# Antibody mutations against a salmon kininogen domain

This site on the cystatin kininogen-type domain of Salmo salar kininogen posed a mixed chemical problem. Acidic and basic side chains lay among aromatic and aliphatic ones, so an antibody Fv had to cover nonpolar surface while leaving charged groups a partner or access to water.

Target sequence: CDDKDVEAAVDLALVKYNQKLPYGNQLALYQILESSKAQNDSCTQYFVEFNSRVTDCPAGGDKVWRDCDYLPTGNKVPRPCKATVHMSETDKKVLAVFCDPVEAP

Starting Fv: VH: EVQLVQSGAEVKKPGSSVKVSCKASGGSISNYAWSWVRQAPGQGLEWMGGIDPIEGTANYAQKFQGRVTITADESTSTAYMELSSLRSEDTAVYYCARSRRPYSPFSSWGQGTLVTVSS VL: NFMLTQPHSVSESPGKTVTISCTRSSGSFYSAYAYWYQQRPGSAPTTVIYRGDKRPSGVPDRFSGSIDSSSNSASLTISGLKTEDEADYYCQSFSYSKQTRVFGGGTKLTVL

Folding the sequences together gives this model.
């Protein structure tokens, strides 16, 4: 699970997820849990499962998740995420990303 | 500002166990990740394991899996590292270190605890 | 797990610039970054670079860091070298799948 392409797939998924957040705070990677891939003629499709945590970076800001610190309060458990990412030498695209919602207000 | 003070040096026989403590005082003391890093004489730094304060879960370097136990007591701001089945190769200075989270730089280091394993 | 490989030693004259490399065997520095620690004899290490290129407060700006994705390596550069910079330097990175930290073997910097 420490494959360079798996890490890249998880990064792309989190960036897309955080870009779509309407409010609140961005998620950052906590642990990569599972990965698998399906390969065709020119590209690889990665299926990744990972945990993330809420950070001190607001939604809509310019910072990327890797530069954000986890919040110590209010979000004590990791949030499970799943994603499907298409990768080739010339094209990288997040097909789907989903992370469990944090507790309701 | 925060000080990490470790327990004193120990001399141990092969096959025994050692438990080193590390107490935080002054400055900010809650919600930090703890790590234990050792350094054999004339050798480099070696991460042994750490504990994530958010879940209270510990993670260990593969080399030490099964022999090391890392715990923390938030009420006393103290972390512990216990290493069992000691061998002469375990002679080293053992450091505790803290970071704001598991993937951030160490913000403070303890003074080190020399553990000598000899027959 | 992965390994971080550093040169065993480097040396350079006062006032000059030295670069210490750190190559990662698997995975990448892209998400986990590289961290650099300085250790003088008899002392605990201190952080000189975090997140690849950032300095903690109190670290002189002559210390800098970079990451090269094509070679999967990180570098610590010390310019305007001073005799007080003579120390052991360790790179460190993370595994998100194992939730572990890994140190490089260390580099002894000699200032001649």

All structures were predicted, and the outcomes were computed from their interfaces rather than measured. HC and LC denote the antibody's heavy and light chains, each numbered sequentially. Each step was made on the running best and compared with it.

## 1. LC S95K

LC S95K, in CDR-L3, ranked far worse. The serine had no stable target contact, and with lysine the complex could not be modelled confidently. A long, charged side chain may not have fitted within the loop.

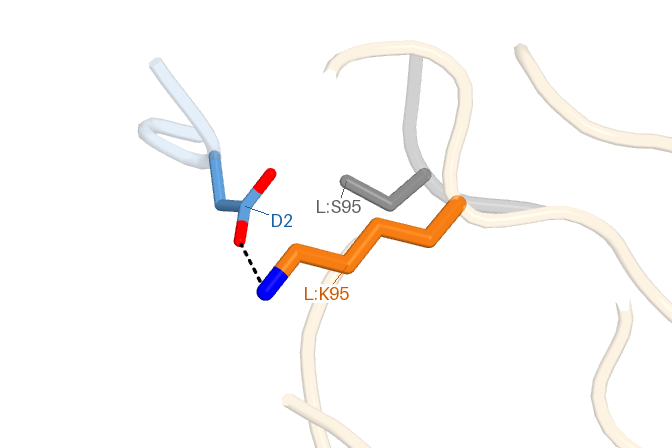
LC S95K beside target D2, with the old side chain gray, the new one orange and the target blue. In every panel, a dashed line is a polar contact in that particular model; some don't hold up in repeat predictions, and the text doesn't count them.

## 2. LC Y96S

LC Y96S was probably a predicted loss. The CDR-L3 tyrosine had rested against target L29, I32 and W65, with a backbone hydrogen bond to I32. Serine still touched target I32 and hydrogen-bonded to E7, but the pose shifted, suggesting that the ring helped seat the loop.

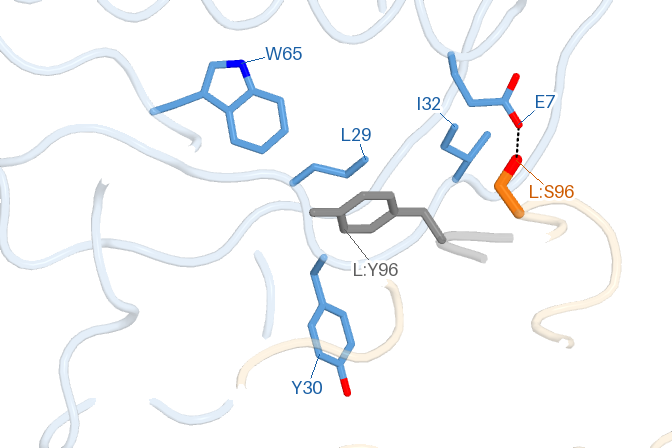
LC Y96S with target E7, L29, Y30, I32 and W65.

## 3. LC Y30F

LC Y30F, in CDR-L1, ranked about the same. Phenylalanine gave up the hydrogen bonds to target R66 but lay against both R66 and D11, so the hydroxyl appeared dispensable.

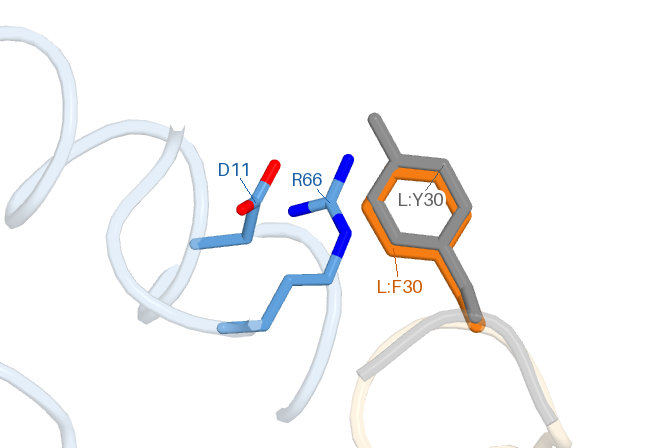
LC Y30F with target D11 and R66.

## 4. HC E55L and LC A32S/Q99V

HC E55L with LC A32S/Q99V ranked better and became the running best. In CDR-H2, leucine traded a salt bridge with target R53 for contact with target Y30, while keeping P78. In CDR-L3, valine still met target Y30 and Q31, without glutamine's hydrogen bond. LC position 32 had no lasting contact either way. Nonpolar cover around target Y30 may have helped, but no mutation was isolated.

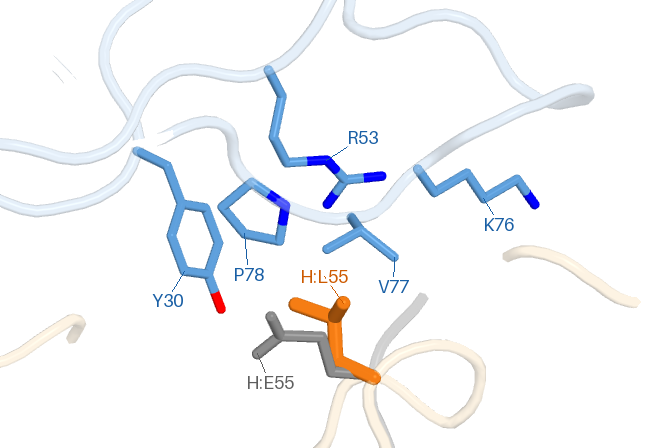
HC E55L with target Y30, R53, K76, V77 and P78.

## 5. HC N31W and LC S95L/Y96T

HC N31W with LC S95L/Y96T gave a large predicted loss. Beforehand, HC N31 grazed target P72 and K76, LC S95 hydrogen-bonded to target D2, and LC Y96 covered target L29, I32 and W65. The mutant had no reliable placement. Steps 1 and 2 made the CDR-L3 mutations plausible causes, without clearing the tryptophan.

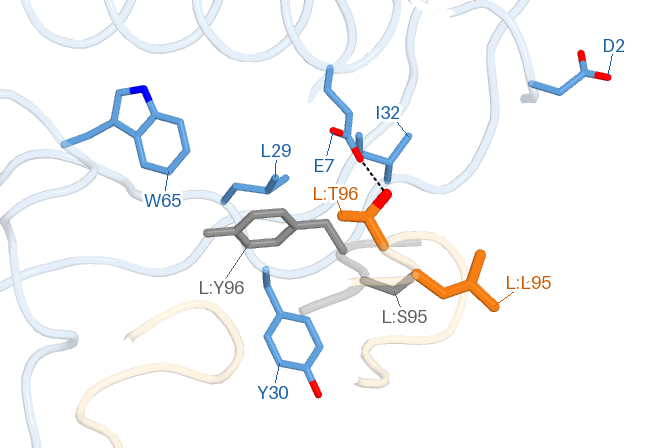
LC S95L/Y96T with target D2, E7, L29, Y30, I32 and W65.

## 6. HC N31Q

HC N31Q left the ranking essentially unchanged. Like asparagine, the longer amide only brushed target P72, consistent with a peripheral role for this CDR-H1 position.

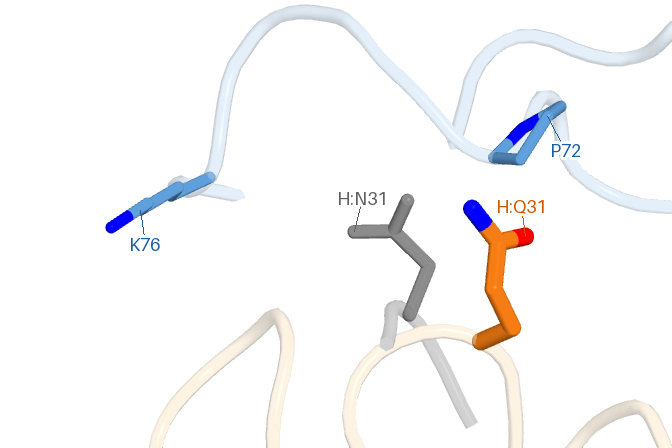
HC N31Q with target P72 and K76.

## 7. LC S31L

LC S31L was computed to be favorable and was carried forward. Serine in CDR-L1 had touched target W65, whereas leucine also reached E7 and D11 on a target helix. It probably filled space between the tryptophan ring and the carbon portions of those acidic residues, although LC Y96 lost its own contact with target W65.

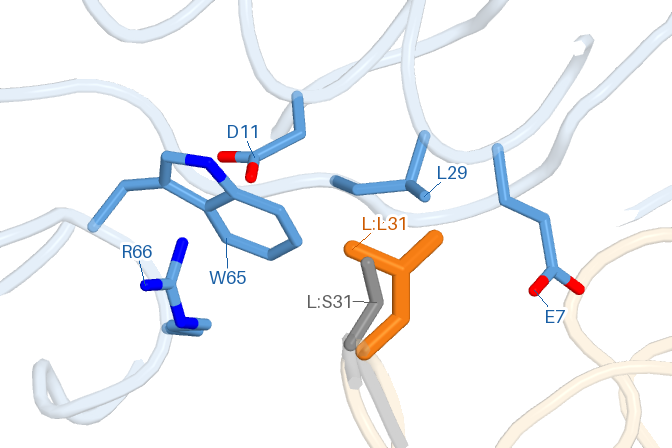
LC S31L with target E7, D11, L29, W65 and R66.

## 8. LC V99L

LC V99L ranked level with the running best, so valine stayed. Both side chains lay against target Y30 and Q31, and the extra carbon found no new partner.

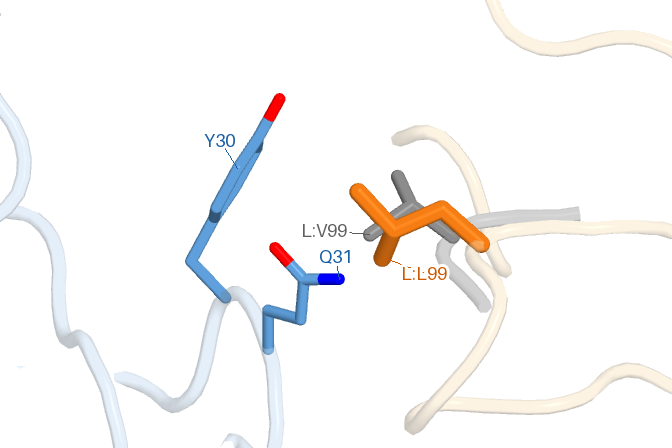
LC V99L with target Y30 and Q31.

## 9. LC S97T

LC S97T brought a slight predicted gain and was kept. This CDR-L3 residue retained its backbone hydrogen bond to target Q31 and exchanged contacts with target C1 and D2 for one with I32. Threonine's added methyl group plausibly suited that aliphatic neighbor.

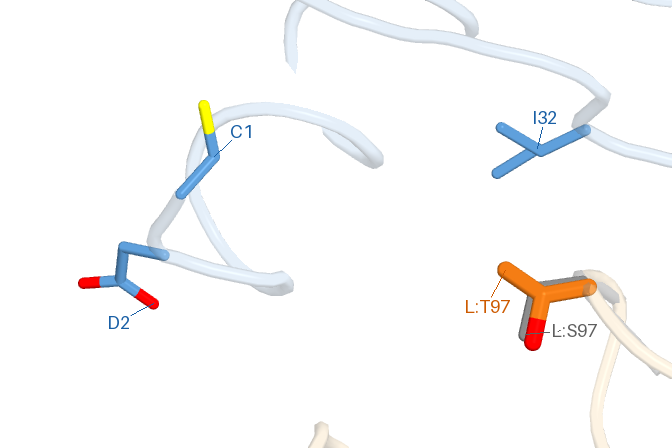
LC S97T with target C1, D2 and I32.

## 10. HC Y103I and LC R51N/V99Y

Combining HC Y103I with LC R51N/V99Y ranked far worse. In CDR-H3, isoleucine lost the tyrosine's contacts with target Y30 and Y70, including a hydrogen bond to the Y30 backbone. In CDR-L2, asparagine scarcely reached target D67, where arginine had rested. LC Y99 still met target Y30 and Q31. The lost contacts offered a likely explanation, but the effects were entangled.

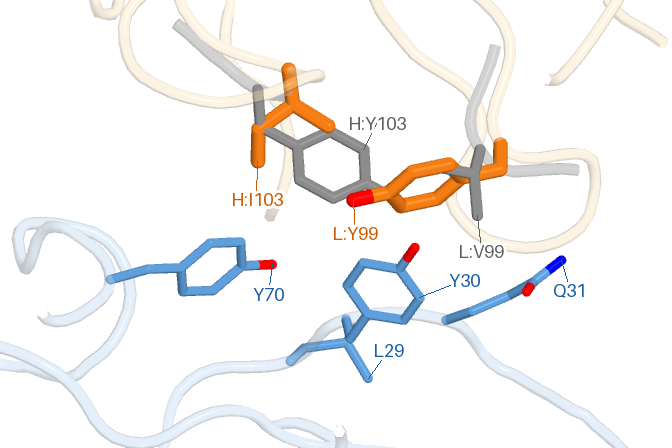
HC Y103I and LC V99Y with target L29, Y30, Q31 and Y70.

## 11. HC R101K and LC S32G/F94P

HC R101K with LC S32G/F94P was computed to be unfavorable. In CDR-H3, lysine stayed against target D69 and Y70 but replaced the D69 salt bridge with hydrogen bonds to the target backbone at R66 and C68. Neither LC position contacted the target consistently, though glycine and proline could have altered loop shape.

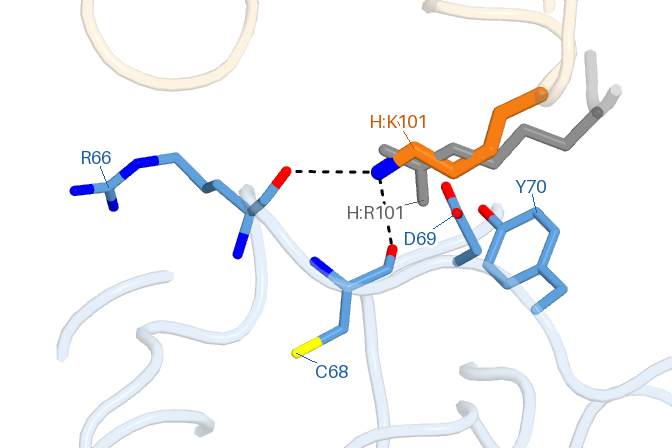
HC R101K with target R66, C68, D69 and Y70.

## 12. HC R101K

HC R101K alone ranked worse, showing that a loss did not require the LC mutations. Lysine preserved the salt bridge to target D69 and the contact with Y70, and hydrogen-bonded to the target C68 backbone. These contacts did not explain the result, though arginine's flat end may have covered the surface better.

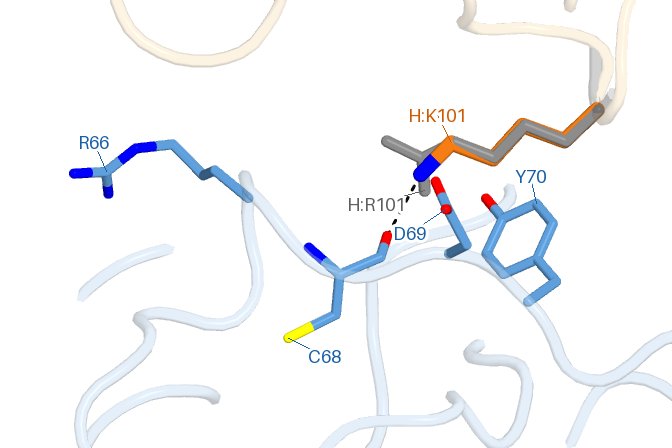
HC R101K with target R66, C68, D69 and Y70.

## 13. LC Y30R

LC Y30R ranked slightly better and entered the running best. Tyrosine had by then been hydrogen-bonding to target D11. Arginine formed a salt bridge there and touched target A8, so its charge plausibly complemented this acidic helix.

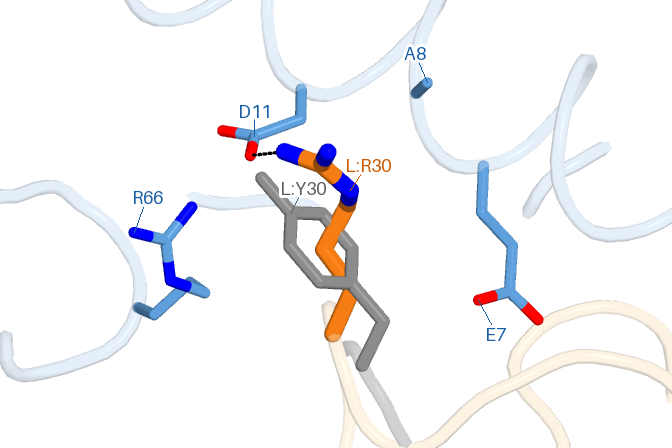
LC Y30R with target E7, A8, D11 and R66.

## 14. HC P102I

HC P102I, in CDR-H3, was computed to be neutral. Proline had leaned on target Y70, while isoleucine only skimmed target Y30, R53 and Y70. New contacts elsewhere, including HC R101 with target P72, may have compensated.

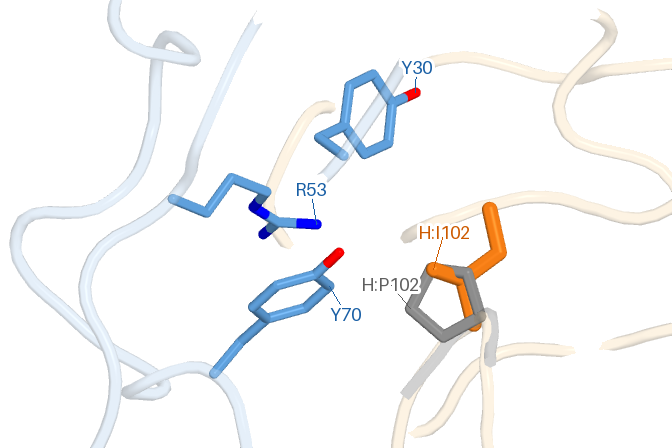
HC P102I with target Y30, R53 and Y70.

## 15. HC W34I

With HC W34I, the ranking hardly moved. Neither side chain at this CDR-H1 position engaged the target steadily, and contact changes elsewhere brought no net advantage.

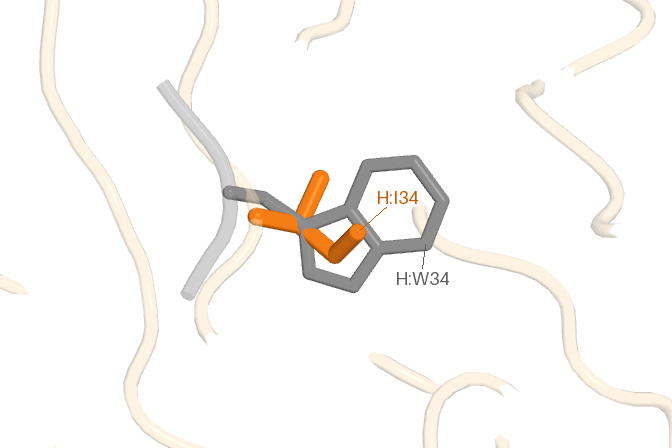
HC W34I, with no target residue near enough to draw.

## 16. HC R101Y

HC R101Y produced neither a predicted gain nor a loss, and arginine stayed. Tyrosine maintained the contact with target Y70 and hydrogen-bonded to D69. Taken with the lysine result, this suggested that a flat, polar group mattered more here than positive charge.

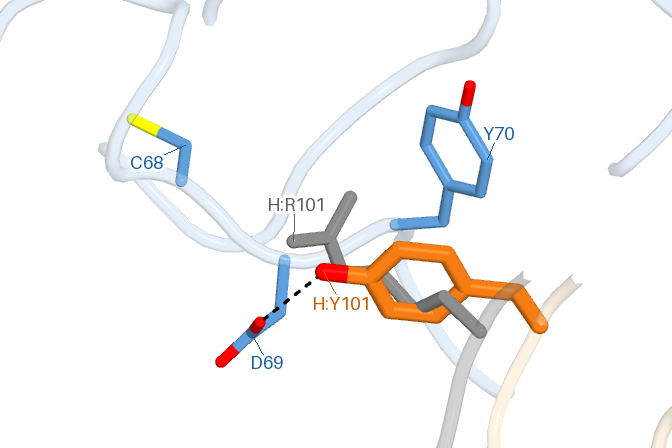
HC R101Y with target C68, D69 and Y70.

## 17. LC R30G

LC R30G ranked about the same and was not adopted. Glycine lost the salt bridge to target D11 and the contact with A8, while LC G27 and T97 gained hydrogen bonds to target D2. Either these compensated or the salt bridge had contributed little.

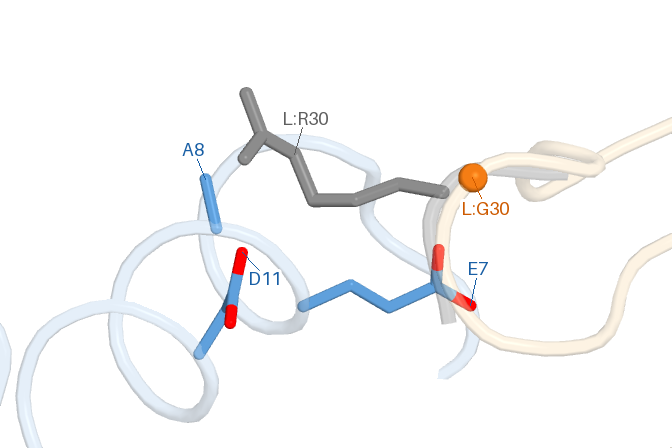
LC R30G with target E7, A8 and D11.

## 18. HC Y103I

On its own, HC Y103I was a predicted loss. Isoleucine reproduced neither the ring's contacts with target Y30 and Y70 nor the hydrogen bond to the target Y30 backbone. LC R51 also lost its salt bridge to target D69. The drop was smaller than in step 10, hinting that the LC mutations had added harm there, although the running best had since changed.

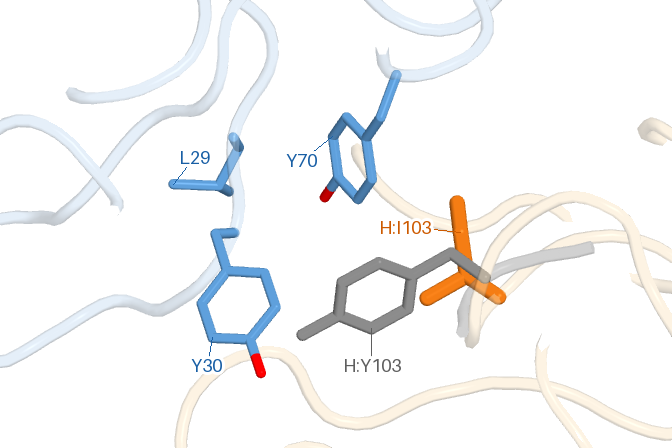
HC Y103I with target L29, Y30 and Y70.

## 19. LC G27D

LC G27D, in CDR-L1, made no appreciable difference to the ranking. Glycine had lightly touched target D3, K4 and E7, and aspartate brought a like charge near D3 and E7. Solvent exposure, or a new salt bridge from LC R51 to target D67, may have offset the repulsion.

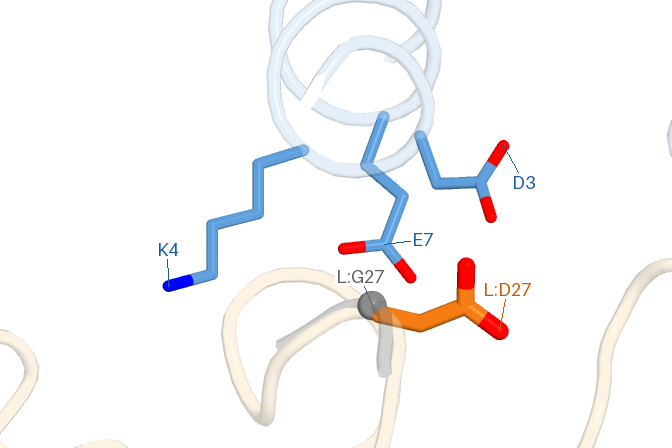
LC G27D with target D3, K4 and E7.

## The final design

The overall best came from step 13 and carried HC E55L and LC Y30R/S31L/A32S/S97T/Q99V. It ranked far better than the start, with a confidently predicted interface.

Final Fv: VH: EVQLVQSGAEVKKPGSSVKVSCKASGGSISNYAWSWVRQAPGQGLEWMGGIDPILGTANYAQKFQGRVTITADESTSTAYMELSSLRSEDTAVYYCARSRRPYSPFSSWGQGTLVTVSS VL: NFMLTQPHSVSESPGKTVTISCTRSSGSFRLSYAYWYQQRPGSAPTTVIYRGDKRPSGVPDRFSGSIDSSSNSASLTISGLKTEDEADYYCQSFSYTKVTRVFGGGTKLTVL

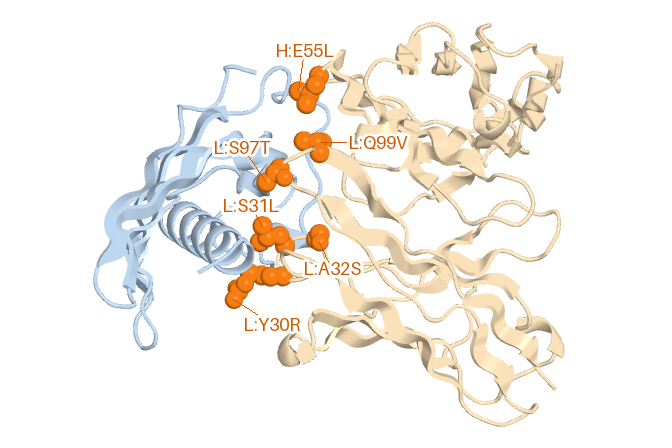
The final complex, with the target pale blue, the binder pale orange and side chains that differ from the start as orange spheres.

## What the predictions favored

The predictions favored tyrosine at HC 103, against target Y30 and Y70, and probably at LC 96, against target L29 and I32. Around these, they preferred leucine at LC 31 beside target W65 and, slightly, threonine at LC 97. HC L55 and LC V99 offered nonpolar cover for target Y30, but their gain was seen only together and alongside LC S32. Leucine served equally at LC 99.

Charge pairing was a less dependable guide. HC 101 accepted arginine or tyrosine beside target D69 and Y70. Arginine at LC 30 had a slight edge over tyrosine, yet glycine roughly matched it. LC R51 faced target D67 and D69, though its contribution was never tested alone.

The predictions argued against lysine at HC 101, isoleucine at HC 103 and, less firmly, small polar replacements for LC Y96. They also favored leaving LC 95 as serine, since both designs with a larger residue there, one carrying other mutations, ranked far worse.